# Nanobody mutants against IL9

The target is the IL9 protein from Scolopacidae.

Target sequence: MNASMLSYILFSCLLLSVQAQNCSVREIIRYTNRLLEERSLGCPCRETAGSSCSCLPIAEPGHELACFVEGTEHMLNNNLPSNATIALLNRTFQVQRDRNLCESLARGKQCQYKTKGDVKEFLNKILRTYQAINKRRS

Starting nanobody (VHH), numbered sequentially along the chain: QVQLQESGGGLVQAGGSLRLSCAASGTTDLIFYMGWYRQAPGKEREFVATIDPLGFTEYADSVKGRFTISRDNAKNTVYLQMNSLKPEDTAVYYCAVSLLGSPRFDYWGQGTQVTVSS

Co-folded model of the target and the binder:
């Protein structure tokens, strides 16, 4: 076995180990769906003075974790229903970011976005992002 | 280093009840799943119940309706209330926990014996 082949085998095993450390895909999909079933998700995103409606970042590719942390922190600060679920999601995203558990979602360290959305649009971005990871595994 | 300390096992007659407790210590990380497994003599270790930080539970079919898992997040303690015990519930019961970001249970207790006499 030459050095090039050994290096490929070791690199492949390392990649599988990182992906096998689970981005908590099952749990994040479960919790996000629970939040999406809530009847009072807040009001439409509007940038008006004195508005309590949340405008949350819709992440560009590679900046998802940074935006998910920022958006869930914003939701916690606005005291939305199901604060415990939002807090768990926020903590989960922080752990994934800090421990490099989902590297494709954290290529950028800052939240970058072209648009903001309401709570429902933000949660749907989380859902679709993690569903896409789940499909690549299968 | 997570340390798990189980208690509450013992000998009980069929139809009786026991409550198991397991306290986790030695970490500031979030303990995510807490659960119970059991192993009867000569058998493989089997899943009993699990609970997450939000109270979502799962149970083995053999214990549904008879066992109830719960947790106290402030104490990092998980409980298993076992009602309507049967001789086939006789086993060593193991507490297990996982940390946030881990795909599996990483830490296991030493086990507590539950013996159900007919």
């Amino acid at each position: 076995m030459n050095a090039s082949m050994l290096s490929y085998i070791l690199f492949s095993c390392l990649l599988l180990s990182v992906q096998a450390q689970n981005c908590s895909v099952r749990e994040i999909i479960r919790y996000t769906n629970r939040l999406l079933e809530e009847r009072s998700l807040g009001c439409p995103c509007r940038e008006t003075a004195g508005s309590s409606c949340s405008c949350l970042p819709i992440a560009e590719p590679g900046h998802e974790l940074a935006c998910f942390v920022e958006g869930t922190e914003h939701m916690l600060n606005n005291n939305l229903p199901s604060n415990a679920t939002i807090a768990l999601l926020n903590r989960t995203f922080q752990v994934q970011r800090d421990r490099n558990l989902c590297e494709s979602l954290a290529r950028g360290k800052q939240c970058q976005y072209k648009t903001k959305g309401d709570v429902k649009e933000f949660l749907n971005k989380i859902l679709r992002t993690y569903q896409a990871i789940n499909k690549r595994r299968s | 280093q997570v340390q798990l300390q189980e208690s509450g096992g013992g000998l009980v007659q069929a139809g009786g009840s026991l409550r198991l407790s397991c306290a986790a210590s030695g970490t500031t990380d979030l303990i995510f799943y807490m659960g119970w497994y059991r192993q009867a003599p000569g058998k493989e270790r089997e899943f009993v119940a699990t609970i997450d930080p939000l109270g979502f539970t799962e149970y083995a079919d053999s214990v549904k309706g008879r066992f109830t898992i719960s947790r106290d997040n402030a104490k990092n303690t998980v409980y298993l209330q076992m009602n309507s015990l049967k001789p086939e519930d006789t086993a060593v019961y193991y507490c297990a926990v996982s940390l946030l970001g881990s795909p599996r249970f990483d830490y296991w207790g030493q086990g507590t014996q539950v013996t159900v006499s007919s």

Every structure described here, and every gain, loss or lack of change, is estimated by computation rather than measured.

## 1. L30→I, F56→K, E58→L

Combining L30→I, F56→K and E58→L gives a large predicted loss, with no reliable bound structure. In the starting binder's CDR2, F56 lies against target R30, Y31 and R34, while E58 forms salt bridges with target R26 and R30. Adding a lysine and removing an acid beside these arginines may be costly, although the mutations are not tested separately. Binder L30, in CDR1, only grazes the target to begin with. The starting design remains the current lead.

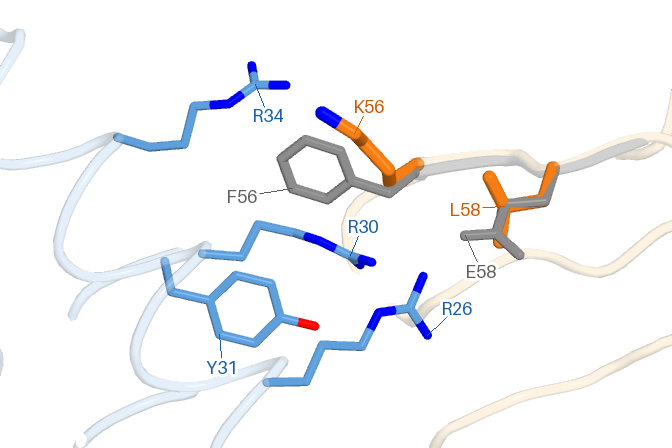
F56→K and E58→L overlaid on the earlier pose near target R26, R30, Y31 and R34, with old side chains gray, new ones orange and target residues blue. Each close-up shows one of several predicted models, with close polar atoms joined by dashes; the discussion ignores those that don't recur across predictions.

## 2. D52→Y

D52→Y alone is predicted to weaken binding greatly, and the mutant cannot be placed on the target with confidence. Binder D52, in CDR2, makes a salt bridge with target R30 and a hydrogen bond to target Y31. Tyrosine is neutral and much larger, so it probably cannot reproduce this compact polar anchor. D52 stays.

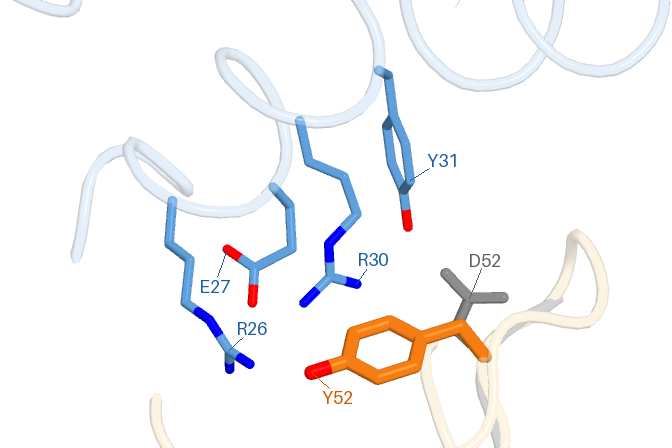
D52→Y overlaid on the earlier pose, with target R26, E27, R30 and Y31.

## 3. G101→H

The G101→H mutant is a poorer predicted binder than the current lead. The glycine, in CDR3, only brushes target N22, V95 and L101. Histidine adds a hydrogen bond to target R99 and rests against target L101, but neighboring binder L100 loses its packing on target R91. A side chain here may disturb the loop more than its new contacts repay, and the glycine is kept.

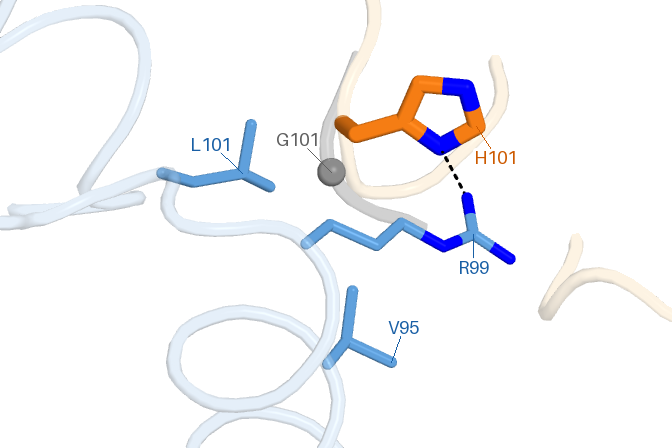
G101→H with target V95, R99 and L101.

## 4. D52→S, F56→V, P103→T

Together, D52→S, F56→V and P103→T are strongly disfavored by the calculation, which finds no dependable pose. Serine lacks the charge that pairs binder D52 with target R30, and valine offers less surface than F56 to target R30, Y31 and R34. In CDR3, the replaced proline had rested on target Q21. The CDR2 changes are plausible causes, but the blame cannot be divided. The current lead is unchanged.

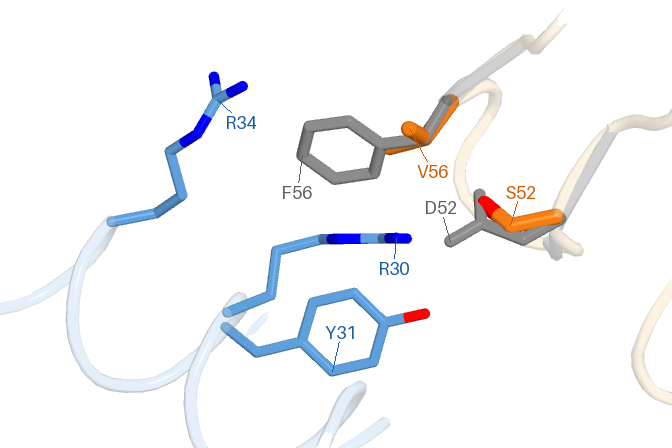
F56→V and D52→S overlaid on the earlier pose, with target R30, Y31 and R34.

## 5. L54→W, L100→W, G101→K

A large predicted loss follows L54→W, L100→W and G101→K, again without a trustworthy complex. In the current lead, L54 of CDR2 nestles against target Y31, A84, T85 and L88, and L100 of CDR3 against target R91, T92 and V95. Tryptophans may be too bulky for these helical surfaces, and the lysine could bring positive charge near target R99. None of the mutations is retained.

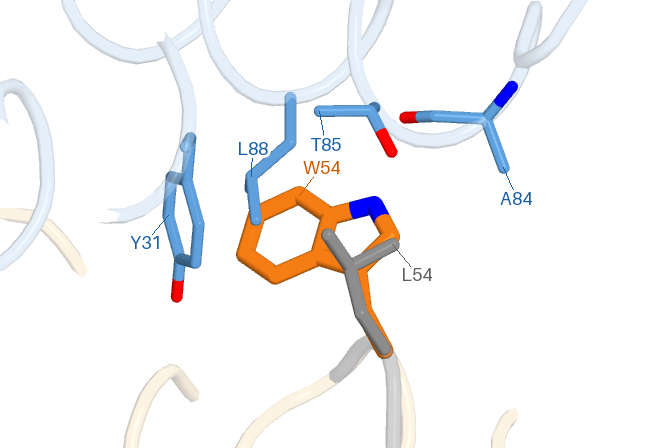
L54→W overlaid on the earlier pose, with target Y31, A84, T85 and L88.

## 6. F56→Y, S98→R, P103→I

The mutant with F56→Y, S98→R and P103→I is a much better predicted binder and becomes the current lead. Binder Y56 preserves the ring's packing on target R30, Y31 and R34 and adds a hydrogen bond to R34, a natural use of its hydroxyl. In CDR3, R98 just reaches target Q21 and E27, where serine had no lasting contact, and I103 leans on target N22 instead of Q21. Binder Y33 also gains a hydrogen bond to target R26. The gain belongs to the set as a whole.

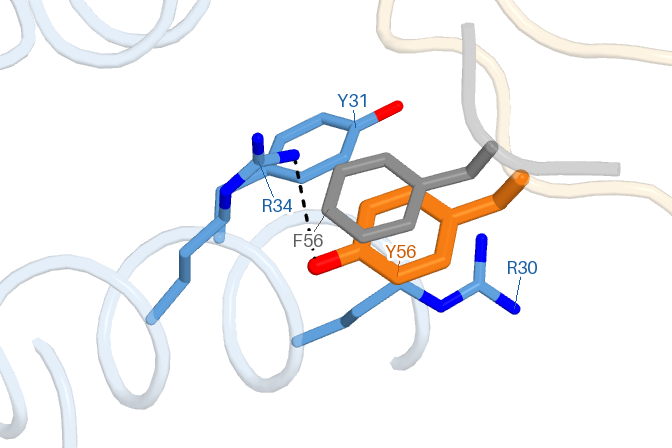
F56→Y with target R30, Y31 and R34.

## 7. I103→T

I103→T is predicted to strengthen binding, and this mutant takes over as the current lead. Threonine lies against both target Q21 and N22, whereas isoleucine meets only N22. A smaller, polar side chain plausibly suits this amide-rich target loop. Binder Y56 loses its hydrogen bond to target R34, so that bond is not required for a gain. Threonine's success here also suggests that it was not the main problem in mutant 4.

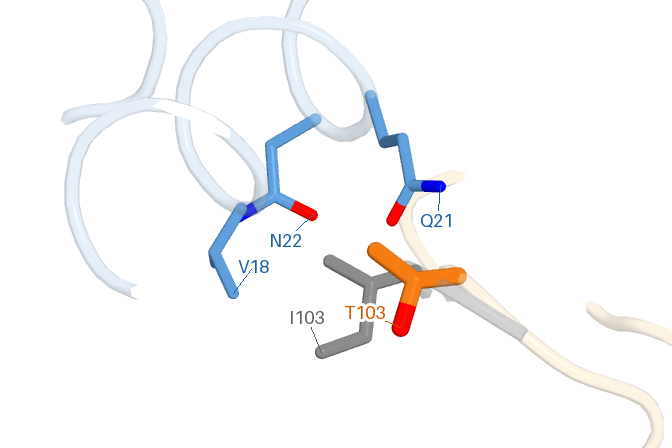
I103→T with target V18, Q21 and N22.

## 8. Y33→W, G101→E, T103→S

The calculation heavily disfavors Y33→W, G101→E and T103→S together. Binder Y33, in CDR1, packs against and hydrogen-bonds to target E27, while tryptophan only skims target E27 and R30. Serine gives up the threonine's hold on target Q21 and N22. Binder E101 does form a salt bridge with target R99, but the backbone of binder L100 trades its hydrogen bond to R99 for one to target S24. The new charge pair apparently cannot offset the other changes, and the current lead stands.

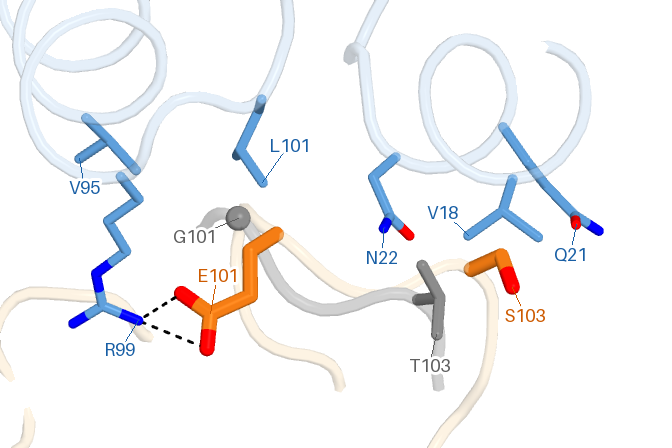
G101→E and T103→S with target V18, Q21, N22, V95, R99 and L101.

## 9. L30→Q, F32→H, G101→R

L30→Q, F32→H and G101→R produce a predicted loss. Binder residue 30 stays marginal, near target R91. Binder H32 keeps the phenylalanine's contact with target E27, but replaces its packing on target Y31 and L88 with a hydrogen bond to Y31. Binder R101 presses against the like-charged target R99, and the backbone hydrogen bond from binder L100 to R99 disappears. Lost hydrophobic contact and charge repulsion could both contribute. The mutant is set aside.

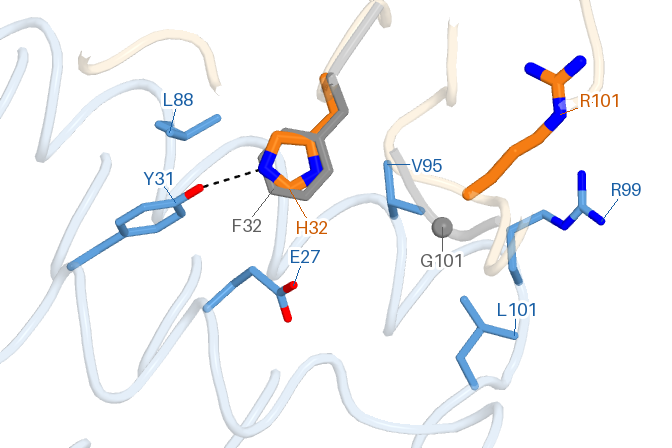
F32→H and G101→R with target E27, Y31, L88, V95, R99 and L101.

## 10. Y33→E

On its own, Y33→E causes a large predicted loss. The tyrosine's hydrogen bond and packing with target E27 vanish, and the glutamate finds no stable partner despite the target arginines nearby. The likely reading is that this position needs to sit against E27, which another acid would repel. The current lead keeps Y33.

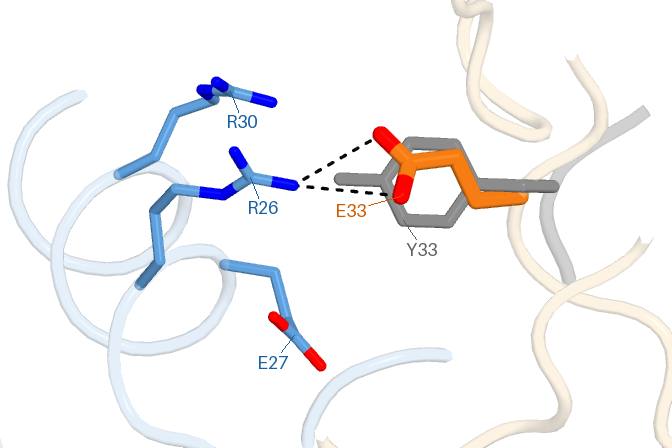
Y33→E with target R26, E27 and R30.

## 11. F32→V, Y56→E, G101→I

With F32→V, Y56→E and G101→I, the nanobody is a far poorer predicted binder. Several new contacts look attractive: binder E56 forms salt bridges with target R30 and R34, and binder I101 packs against target V95, R99 and L101 while its backbone bonds to target N22.

However, residue 56 no longer covers target Y31, and binder V32 hardly reaches target E27 and Y31. Binder residues 32, P53 and L54 all lose their packing on target L88, binder E58 loses its salt bridge to target R26, and binder R98 comes close to that arginine. Added charge pairs seem a poor exchange for the packing around Y31 and L88. The current lead holds.

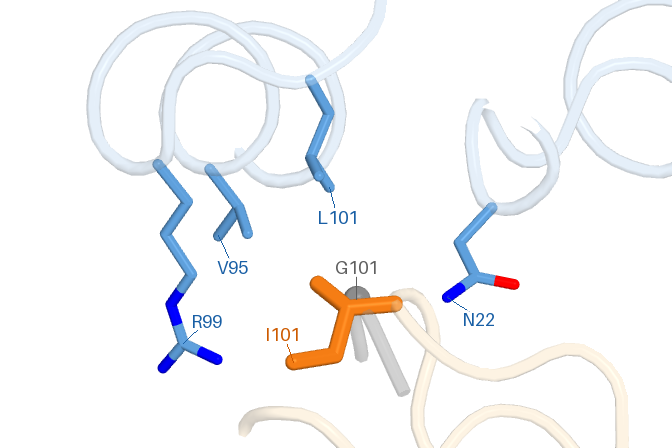
G101→I with target N22, V95, R99 and L101.

## 12. D29→N, Y33→I, E58→R

D29→N, Y33→I and E58→R yield a predicted gain and become part of the current lead. In CDR1, N29 keeps the aspartate's backbone hydrogen bond to target R91, and I33 still packs on target E27, without the tyrosine's hydrogen bond. In CDR2, R58 lies against target R26, replacing a salt bridge with a like-charge contact.

These local changes do not explain the gain, but the whole pose also shifts. Binder F32 leaves target E27, Y31 and L88, binder I31 settles against target L88 and R91, and binder Y56 regains its hydrogen bond to target R34. The new seating may be what helps, and no one mutation can be credited.

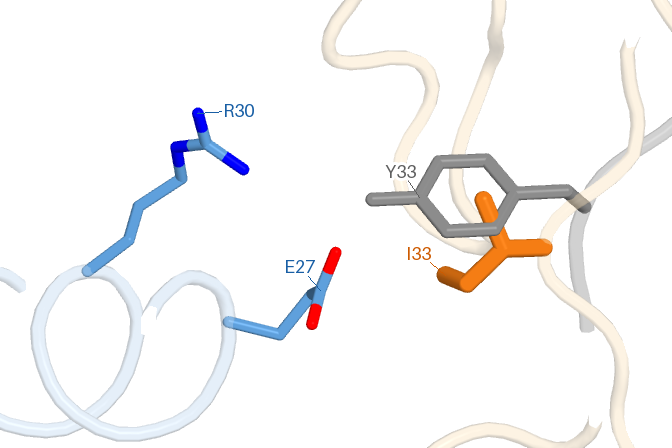
Y33→I with target E27 and R30.

## 13. L100→I

L100→I leaves predicted binding essentially unchanged. In the shifted pose, binder L100 spans target E27, Y31, L88 and T92, linking both helices of the site. Isoleucine retains only Y31 and T92, which suggests that a similar aliphatic side chain can serve without matching every contact. The current lead keeps its leucine.

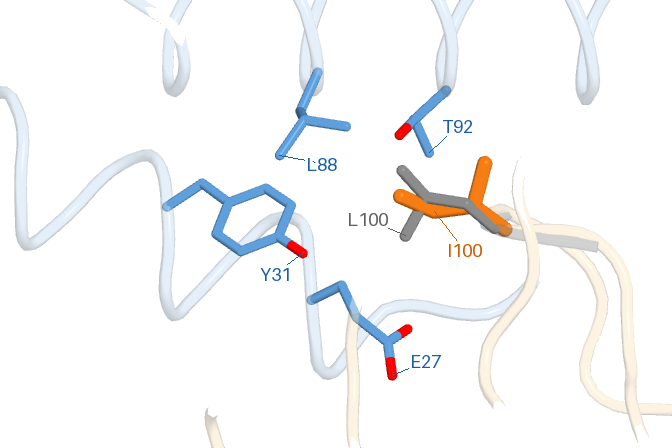
L100→I with target E27, Y31, L88 and T92.

## 14. L54→W, Y56→F, L99→F

The combination of L54→W, Y56→F and L99→F is predicted to weaken binding sharply, and no credible pose emerges. In the current lead, binder L54 fits against target Y31 and L88, and L99 of CDR3 against target V95 and R99. Larger rings may crowd these sites, while F56 lacks the hydroxyl that bonds to target R34. L54→W also appears in mutant 5, though never alone. Nothing is carried forward.

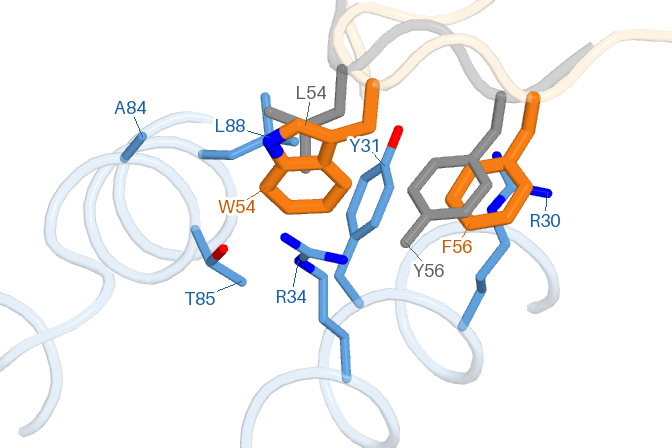
L54→W and Y56→F with target R30, Y31, R34, A84, T85 and L88.

## 15. D52→S, Y56→F, Y107→W

D52→S, Y56→F and Y107→W bring a large predicted loss. Binder S52 makes only faint contact with target Y31, forfeiting the aspartate's hydrogen bond there and its salt bridge with target R30. Binder F56 still covers target R30 and Y31 but has no bond to R34. Residue 107, in CDR3, has no persistent contact in either form, and binder L54 picks up packing on target T85. Given mutant 2, losing D52 is the likeliest cause. The current lead is retained.

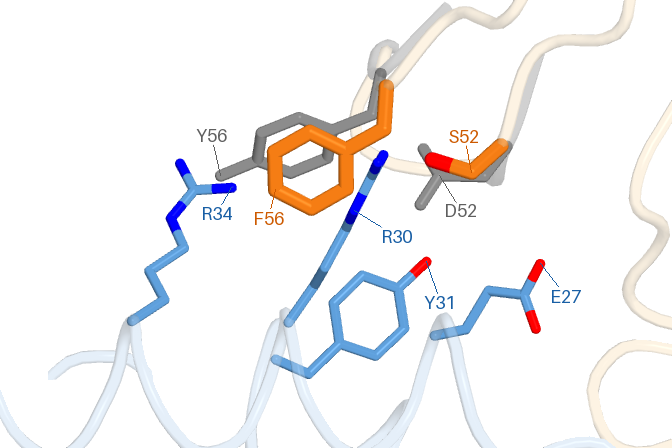
Y56→F and D52→S with target E27, R30, Y31 and R34.

## 16. D52→A

D52→A by itself is strongly disfavored by the calculation, leaving no well-defined complex. Alanine can neither pair with target R30 nor hydrogen-bond to target Y31. Since this small replacement fares as badly as the bulky tyrosine, the missing carboxylate explains the results at this position better than crowding does. The aspartate remains.

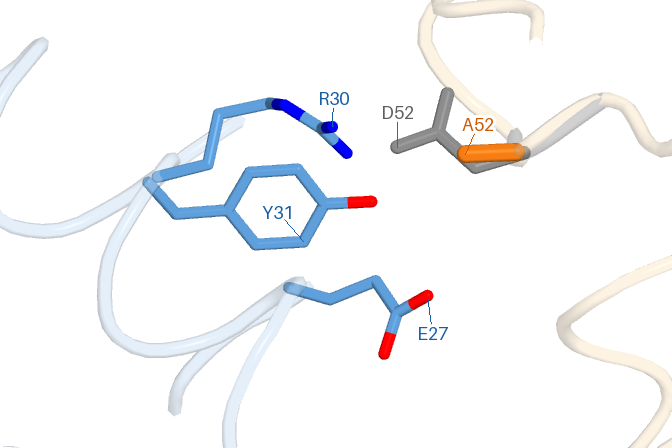
D52→A overlaid on the earlier pose, with target E27, R30 and Y31.

## 17. I33→R, Y56→F, F105→Y

The I33→R, Y56→F and F105→Y mutant is a much poorer predicted binder, with an uncertain placement on the target. Binder I33 packs against target E27. An arginine might pair with that acid, but could also be repelled by target R26 and R30. Y56→F again removes the hydroxyl facing target R34, and F105 of CDR3 has no regular contact to lose. The cause is unresolved, and the current lead stays in place.

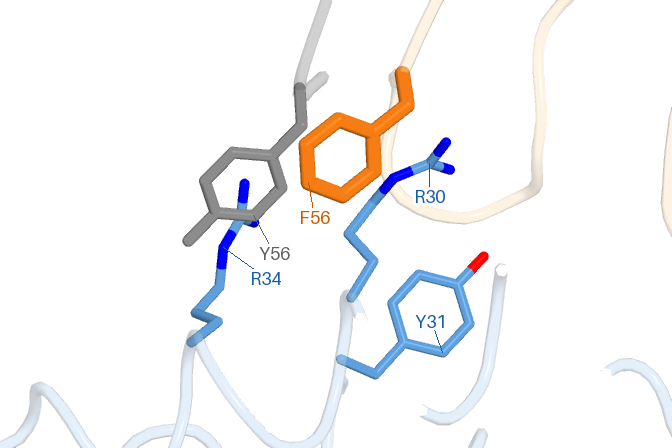
Y56→F with target R30, Y31 and R34.

## 18. R104→K

R104→K is about neutral for predicted binding. Both side chains sit in CDR3 at the edge of the interface and scarcely meet target N22. The swap preserves the charge and alters no close contact, which probably explains the lack of effect. R104 is kept.

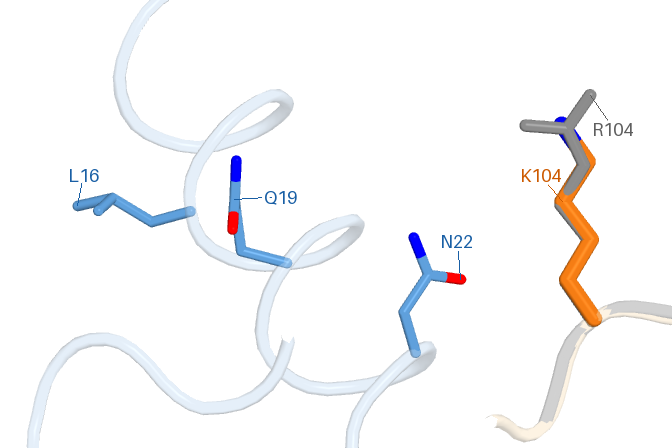
R104→K with target L16, Q19 and N22.

## The final design

Mutant 12 is the best design overall, with a confidently modelled interface and a large predicted gain over the start. It carries D29→N, Y33→I, F56→Y, E58→R, S98→R and P103→T.

Final sequence: QVQLQESGGGLVQAGGSLRLSCAASGTTNLIFIMGWYRQAPGKEREFVATIDPLGYTRYADSVKGRFTISRDNAKNTVYLQMNSLKPEDTAVYYCAVRLLGSTRFDYWGQGTQVTVSS

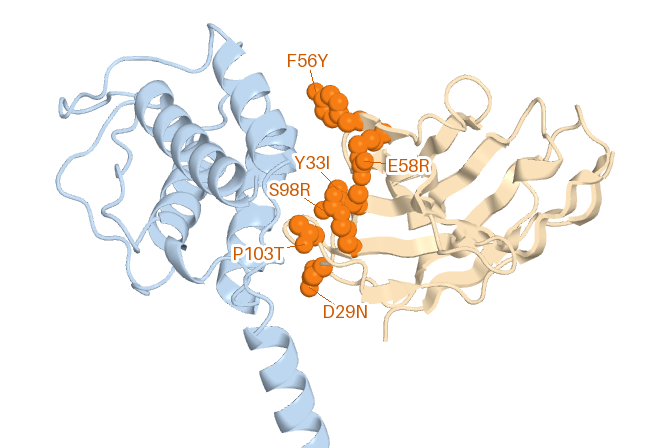
The final complex, with the target pale blue, the binder pale orange and side chains that differ from the start shown as orange spheres.

## What this target wants from a binder

The predictions most clearly favor aspartate at binder position 52, engaging target R30 and Y31. Around it, they favor an aromatic ring at 56, with tyrosine in the best designs, and medium-sized nonpolar side chains: I31, P53 and L54 at target L88, L99 at target V95 and R99, and leucine or isoleucine at 100 against target Y31 and T92. Position 33 appears to need an uncharged residue that packs on target E27, such as tyrosine or isoleucine. In the final model, binder R98 also forms a salt bridge with that acid.

At the target's N22–S24 loop, the calculation prefers glycine at binder 101 and threonine over isoleucine at 103, and both make backbone hydrogen bonds there. Binder position 104 accepts arginine or lysine.

The predictions argue against replacing binder D52, putting an acid at 33 or adding a side chain at 101. Large rings at 54, 99 and 100 also look risky, though they are tested only in combinations. A new salt bridge does not guarantee a predicted gain, especially when packing around target Y31 and L88 is lost.